# Side-chain edits in a nanobody against a LysR family regulator

The target is a LysR family transcriptional regulator from Hymenobacter.

Target sequence, possibly a single domain: MHISHLLRTDVSFRINGGLWVETTDAQRLIGVLRLDLLTHIQSLGSITKAAKQMGMSYKKAWELVSSLNALAARPLVMTTAGGRRGGGAEVTAEGQQLIQEFFTLQVRFEEFLRAEAARVL

Starting nanobody, numbered sequentially along the chain: QVQLVESGGGLVQAGGSLRLSCAASGYSLSDYHMGWFRQAPGKEREGVAAMNNDGKVKLYADSVKGRFTISRDKGKNTVYLQMDSLKPEDTATYYCAAAKSILELFSKGHWGQGTQVTVSS

Predicted structure:
Amino acid sequence: MHISHLLRTDVSFRINGGLWVETTDAQRLIGVLRLDLLTHIQSLGSITKAAKQMGMSYKKAWELVSSLNALAARPLVMTTAGGRRGGGAEVTAEGQQLIQEFFTLQVRFEEFLRAEAARVL
Amino acid sequence: QVQLVESGGGLVQAGGSLRLSCAASGYSLSDYHMGWFRQAPGKEREGVAAMNNDGKVKLYADSVKGRFTISRDKGKNTVYLQMDSLKPEDTATYYCAAAKSILELFSKGHWGQGTQVTVSS
């Protein structure tokens, strides 16, 4: 299908889209928002600091982490009990692998969208 | 406005090494996630590597894992791609990119003009 004849020729267009992994009952599990949160947790060692960096509430960030962990086969984020410096959070090896695998998939998805734009637009 | 300049490309024999550099003109890169993608003539673009703003999260395409290393200087204004064990299939124009989301680096990022890498057999 080609839609270019339906569009203005003096405007540049691109195809855009989102990619996520969800359960078959359409609950979203894995997408850019949740994985960006994981990358900030990996960097900062703290869900609170990661939430602040992303401009979301601590409650929201905790809910996102908890939902990821609840549906994962093994924990993606583990919290550490506080000592005299307080508790922290760490992204597990499984969580780091998920970030890496989604990055690979996201890059291939973006390549697909770009290739299809040449066909449709 | 972020302006990026890649350098360090050239001709190298298979098995050799190159180090690419990417520097911001007039801007600090300390708040940006950085990455590299490549494109050979007649081929689709391929994401190569990505790194978060503090350098603690690094992601690689499967085709380059173990051979390429992304890094940045302590001033965080220059990003590098160390390319070891180069193969003829690594021949491409290499572009750096900067964005506020590591997972959308190649869809929403700012890109440089590119540097040519040619690997001869």

All structures and binding outcomes below are computed, and none has been tested by experiment.

## 1. A99G, S101V and I102L

The first candidate combines A99G, S101V and I102L in the binder's CDR3 and is expected to be a stronger binder than the starting nanobody. Binder S101 gives up a hydrogen bond to target D36, and the valine only grazes target V32 and D36. Binder L102 rests against target T39, which the isoleucine merely brushed, while position 99 makes no lasting contact in either form. Better packing may outweigh the lost bond, although no edit can be credited separately. This candidate becomes the working design.

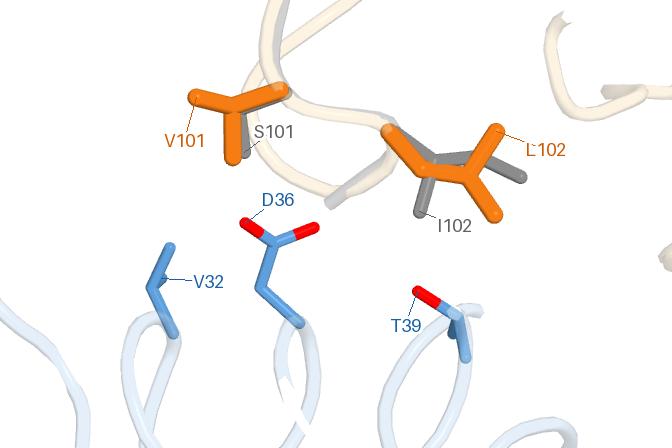
I102L and S101V near target V32, D36 and T39, with old side chains gray, new ones orange and target residues blue. Each close-up shows one of several predicted models, with close polar atoms joined by dashes; the text counts only contacts that most of the models share.

## 2. L102D

L102D, in CDR3, is predicted to impair binding severely. The leucine lay against target T39, whereas the aspartate variant cannot be placed reliably on the target. A likely reason is the cost of stripping water from a charged group where a nonpolar one fitted. The leucine stays.

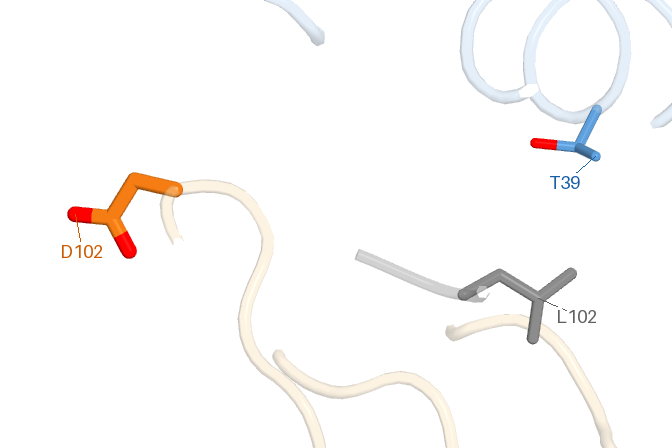
L102D beside target T39, with the variant overlaid on the earlier pose.

## 3. L59P, E104T and F106E

L59P in CDR2, with E104T and F106E in CDR3, gives a predicted loss. Proline keeps the leucine's contacts with target Q100 and F103 but misses I99, and threonine touches target V32 as the glutamate did. Binder position 106 leaves target F103 and V107 and brings a negative charge near target E110 and E111, while framework R45 loses its hold on target E111 and R114. Repulsion and reduced packing may both contribute, and none of the edits is kept.

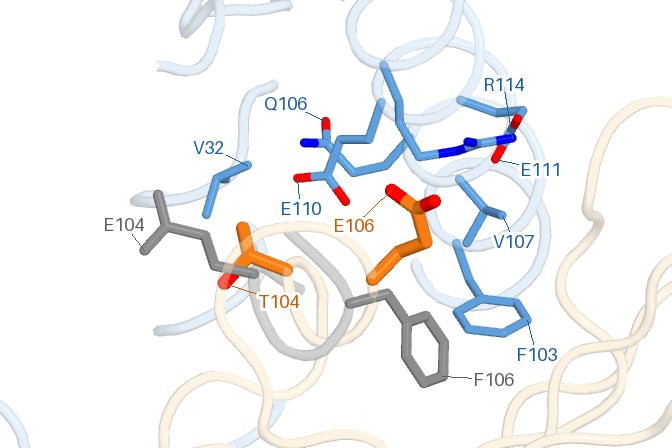
F106E and E104T with target V32, F103, V107, E110 and E111.

## 4. F106G

F106G, in CDR3, is expected to enhance affinity. The ring's contacts with target F103 and V107 disappear, but the glycine backbone forms a hydrogen bond to target E110, and framework F37 now meets target V107. Framework E44 no longer lies near the like-charged target E111, although binder R45 loses its backbone bond to that residue. Removing the bulky side chain may let the loop and framework settle more comfortably. The edit enters the working design.

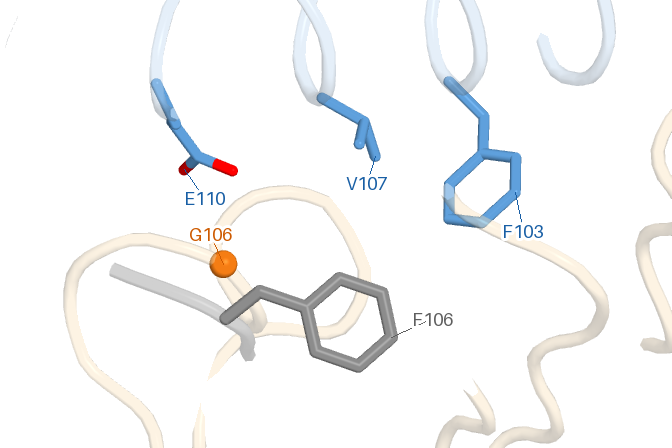
F106G with target F103, V107 and E110.

## 5. V101T, L105I and G106F

Together, the CDR3 edits V101T, L105I and G106F bring a large predicted loss. Binder position 101 loses its light contact with target V32 and D36, as does 105 with target E110. The restored phenylalanine returns to target F103 and V107, while binder F37 leaves V107 and binder S107 loses a backbone bond to target R14. This agrees with a preference for glycine at 106, though the other edits may share the blame. The working design is unchanged.

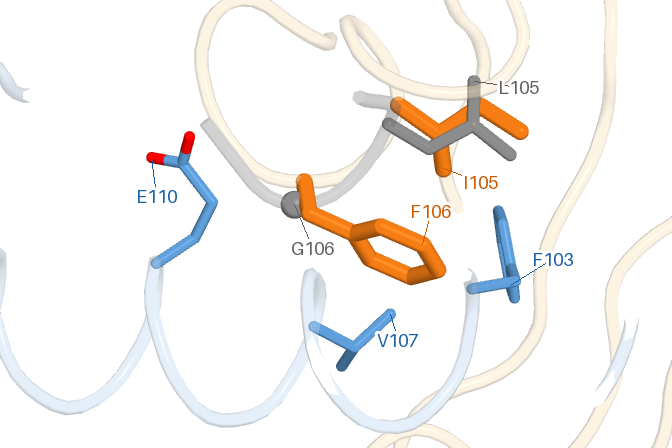
G106F and L105I with target F103, V107 and E110.

## 6. V101R, L102F and L103P

A candidate carrying V101R, L102F and L103P in CDR3 is expected to be a weaker binder. Arginine turns a glancing contact with target D36 into a salt bridge, and the new phenylalanine keeps target T39 while reaching target F103. Proline retains the leucine's contact with target L35 but trades target F103 for V32 and D36. Its rigid ring may strain the loop, but the edits cannot be separated. Despite the salt bridge, all are dropped.

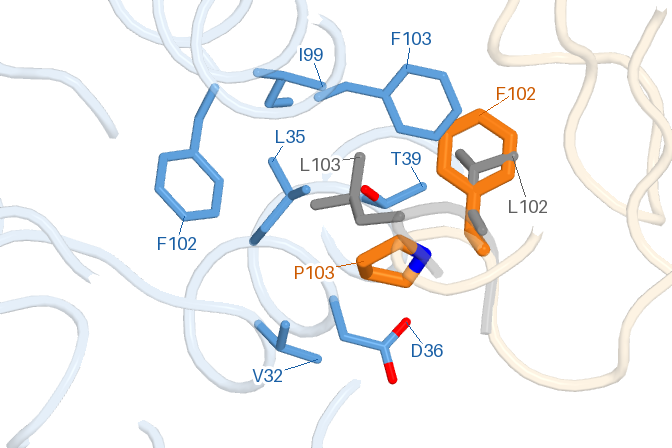
L103P and L102F among target V32, L35, D36, T39 and F103.

## 7. S28T

S28T, in CDR1, leaves predicted binding about the same. Neither serine nor threonine is in sustained contact with the target, so the added methyl group presumably has nothing to engage. Serine is retained.

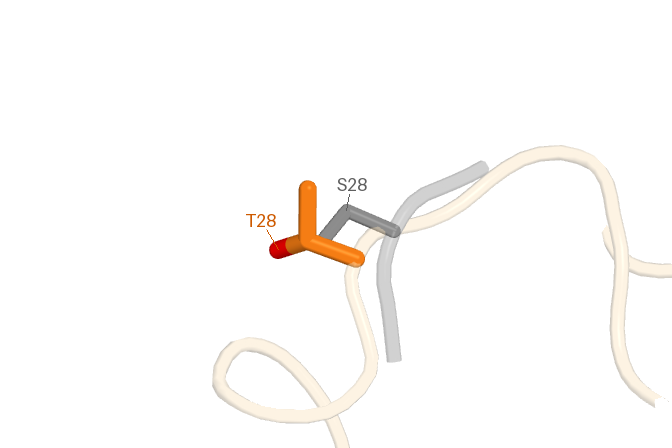
S28T, with no target residue near enough to draw.

## 8. G106K

G106K, in CDR3, is expected to reduce affinity sharply. Glycine bonded through its backbone to target E110, and with lysine no dependable bound arrangement emerges. A positive charge might seem suited to target E110 and E111, but the phenylalanine and glutamate candidates also suggest that this site accommodates large side chains poorly. Glycine stays.

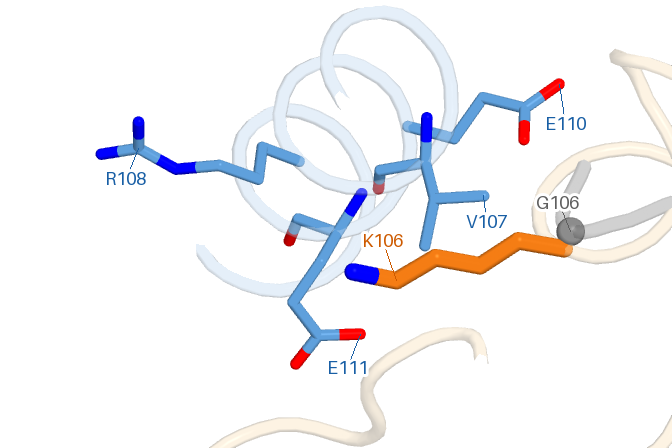
G106K superimposed on the earlier pose, near target V107, R108, E110 and E111.

## 9. L59S

The CDR2 edit L59S produces a large predicted loss. Leucine spanned target I99, Q100 and F103, whereas the serine variant's position on the target is uncertain. A short, polar side chain probably cannot cover this largely hydrophobic patch, and the edit is discarded.

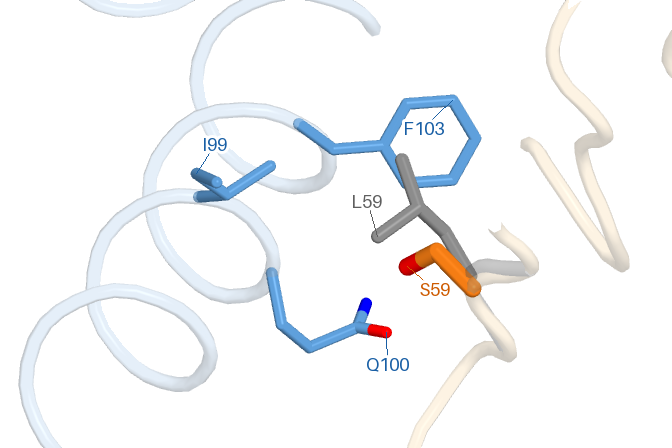
L59S overlaid on the earlier pose, with target I99, Q100 and F103.

## 10. L29F

With L29F in CDR1, expected affinity is essentially unchanged. Like its neighbour at 28, this position does not engage the target before or after the edit, which probably explains why the larger ring matters little. The working design keeps leucine.

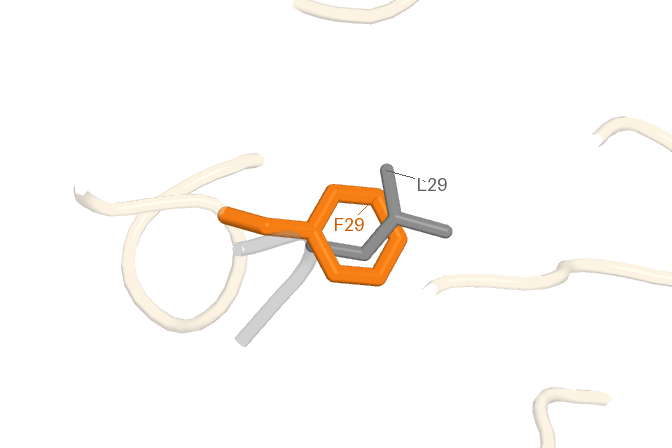
L29F, with no target residue close enough to appear.

## 11. G109A

G109A, in CDR3, brings neither a clear predicted gain nor a loss. Neither residue holds a contact with the target. Elsewhere, binder L103 picks up target F102, without evident benefit, and the edit is not carried forward.

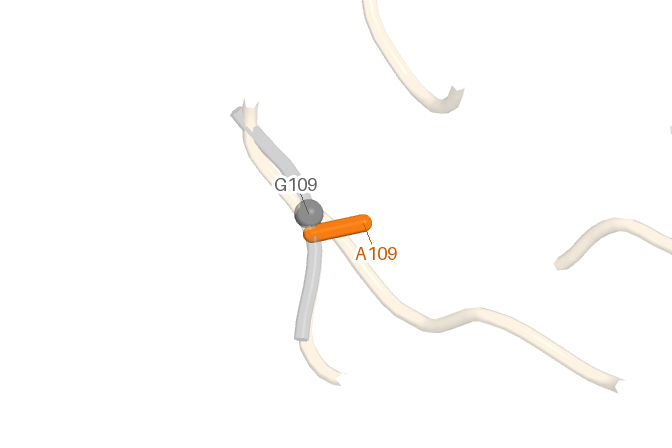
G109A, with no target residue within drawing range.

## 12. K108Y

K108Y, in CDR3, is predicted to improve binding. Neither lysine nor tyrosine makes a persistent target contact, but the surrounding interface shifts. Framework E44 meets target R114 and A115, and framework E46 approaches the like-charged target E111. Binder F37 and E104 lose target V32 or V107, the former leaving V107 and the latter V32, and binder G106 loses its bond to target E110. These mixed changes do not readily explain the gain. The tyrosine joins the working design.

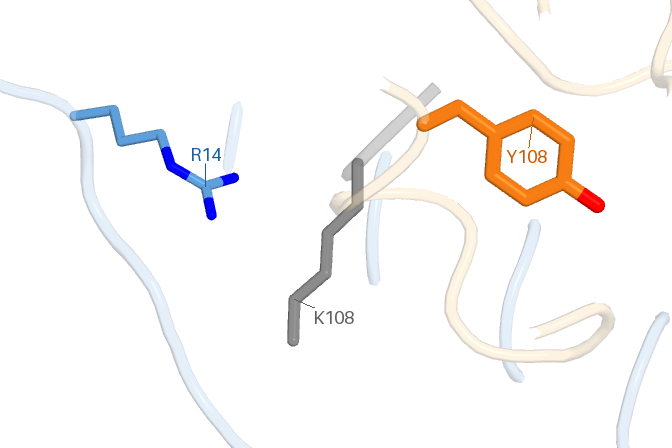
K108Y with target R14.

## 13. L103Y

The candidate with L103Y in CDR3 is expected to be a much weaker binder. Leucine sat against target L35, I99 and F103. Tyrosine keeps the first two, exchanges target F103 for F102, and adds a hydrogen bond to target T39 and a backbone bond to target Q106. Binder L102, however, loses its contact with T39. The larger, more polar ring may disrupt packing that the new bonds cannot replace, and leucine is kept.

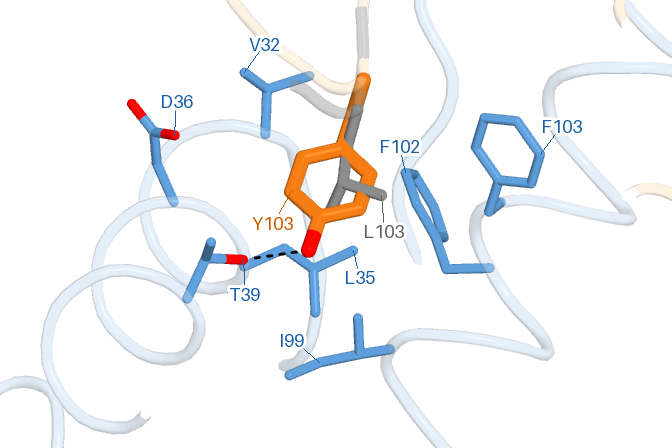
L103Y among target L35, T39, I99, F102 and F103.

## 14. D54K

D54K reverses a charge in CDR2 with little effect on predicted binding. The aspartate's hydrogen bond to target S43 becomes a simple side-chain contact. Binder R45 gains a backbone bond to target R114, while binder K65 leaves target Q100. The aspartate's bond appears dispensable, perhaps because binder N52 and K56 also bond to S43. The edit is not adopted.

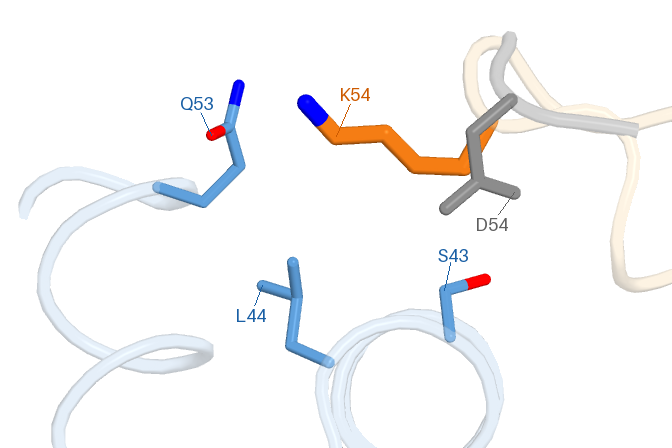
D54K near target S43, L44 and Q53.

## 15. V57N

V57N, in CDR2, is predicted to impair binding greatly. Valine nestled against target T39 and Q42. Asparagine still touches T39 and forms hydrogen bonds to its backbone and to Q42. These bonds may fail to repay the cost of taking the amide out of water, so the site seems better served by valine, which stays.

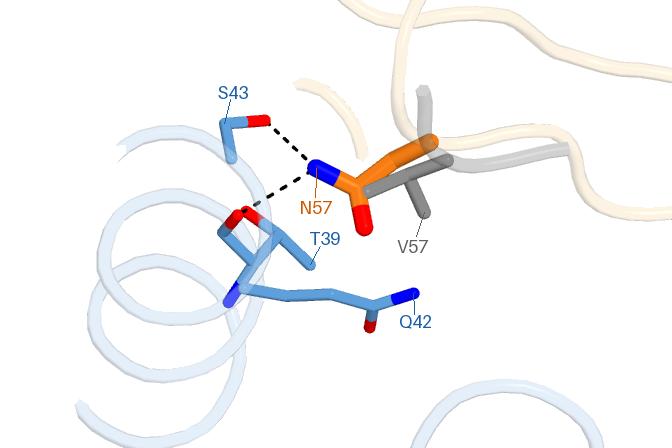
V57N with target T39, Q42 and S43.

## 16. L59F

A large predicted loss follows L59F in CDR2. Phenylalanine meets target I99, Q100 and F103 just as leucine did, so its own contacts do not explain the result. Among other shifts, framework E44 moves from target R114 and A115 to the acidic E111, suggesting that the ring alters how the nanobody sits. The working design retains leucine.

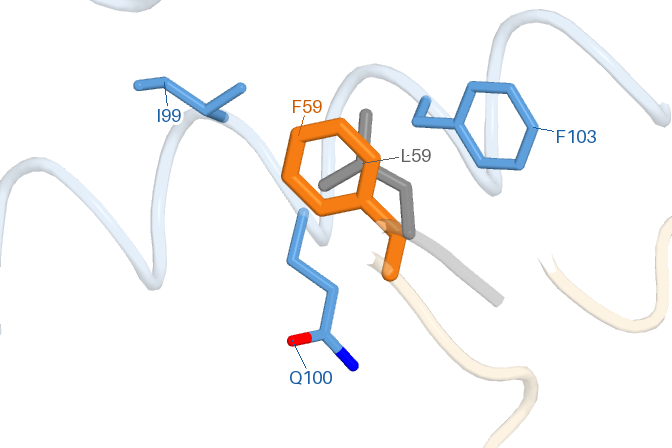
L59F against target I99, Q100 and F103.

## 17. A50L, L59W and L105D

A50L and L59W in CDR2, with L105D in CDR3, are expected to reduce affinity markedly. All three original residues touched target F103, with binder L59 also on target I99 and Q100, and binder L105 on target Q106 and V107. The variant yields no trustworthy model of the complex. Crowding and a buried charge are both plausible causes, and the edits are rejected.

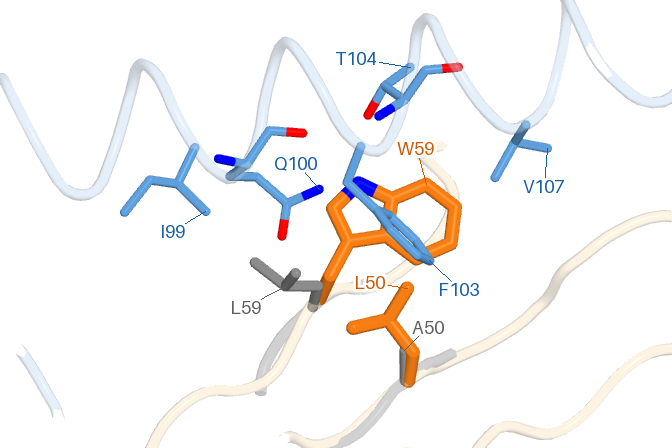
L59W and A50L superimposed on the earlier pose, with target I99, Q100, F103, T104 and V107.

## The resulting design and the target's preferences

The best design is candidate 12, which carries A99G, S101V, I102L, F106G and K108Y. It is expected to be a much stronger binder than the starting nanobody, and its interface is modelled with confidence.

Final sequence: QVQLVESGGGLVQAGGSLRLSCAASGYSLSDYHMGWFRQAPGKEREGVAAMNNDGKVKLYADSVKGRFTISRDKGKNTVYLQMDSLKPEDTATYYCAAGKVLLELGSYGHWGQGTQVTVSS

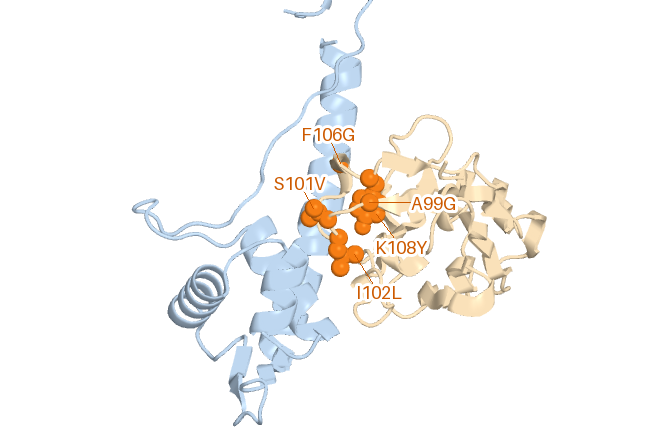
The final complex, with the target pale blue, the binder pale orange and side chains that differ from the start as orange spheres.

The predictions favor medium-sized aliphatic side chains against the target's helical surface around L35, T39, I99 and F103. Binder V57 and L59 in CDR2, and L102 and L103 in CDR3, appear to carry this interface, since a single edit at any of them can bring a large predicted loss. Binder A50 and L105 also cover target F103, though neither is edited alone. Glycine is favored at binder position 106 and tyrosine over lysine at 108, while 28, 29, 54 and 109 tolerate the edits tried.

The predictions disfavor polar or charged replacements in the aliphatic group, aromatic rings at binder positions 59 and 103, and large side chains at 106. On this target, added hydrogen bonds or a salt bridge appear to be a poor exchange for well-fitted nonpolar packing.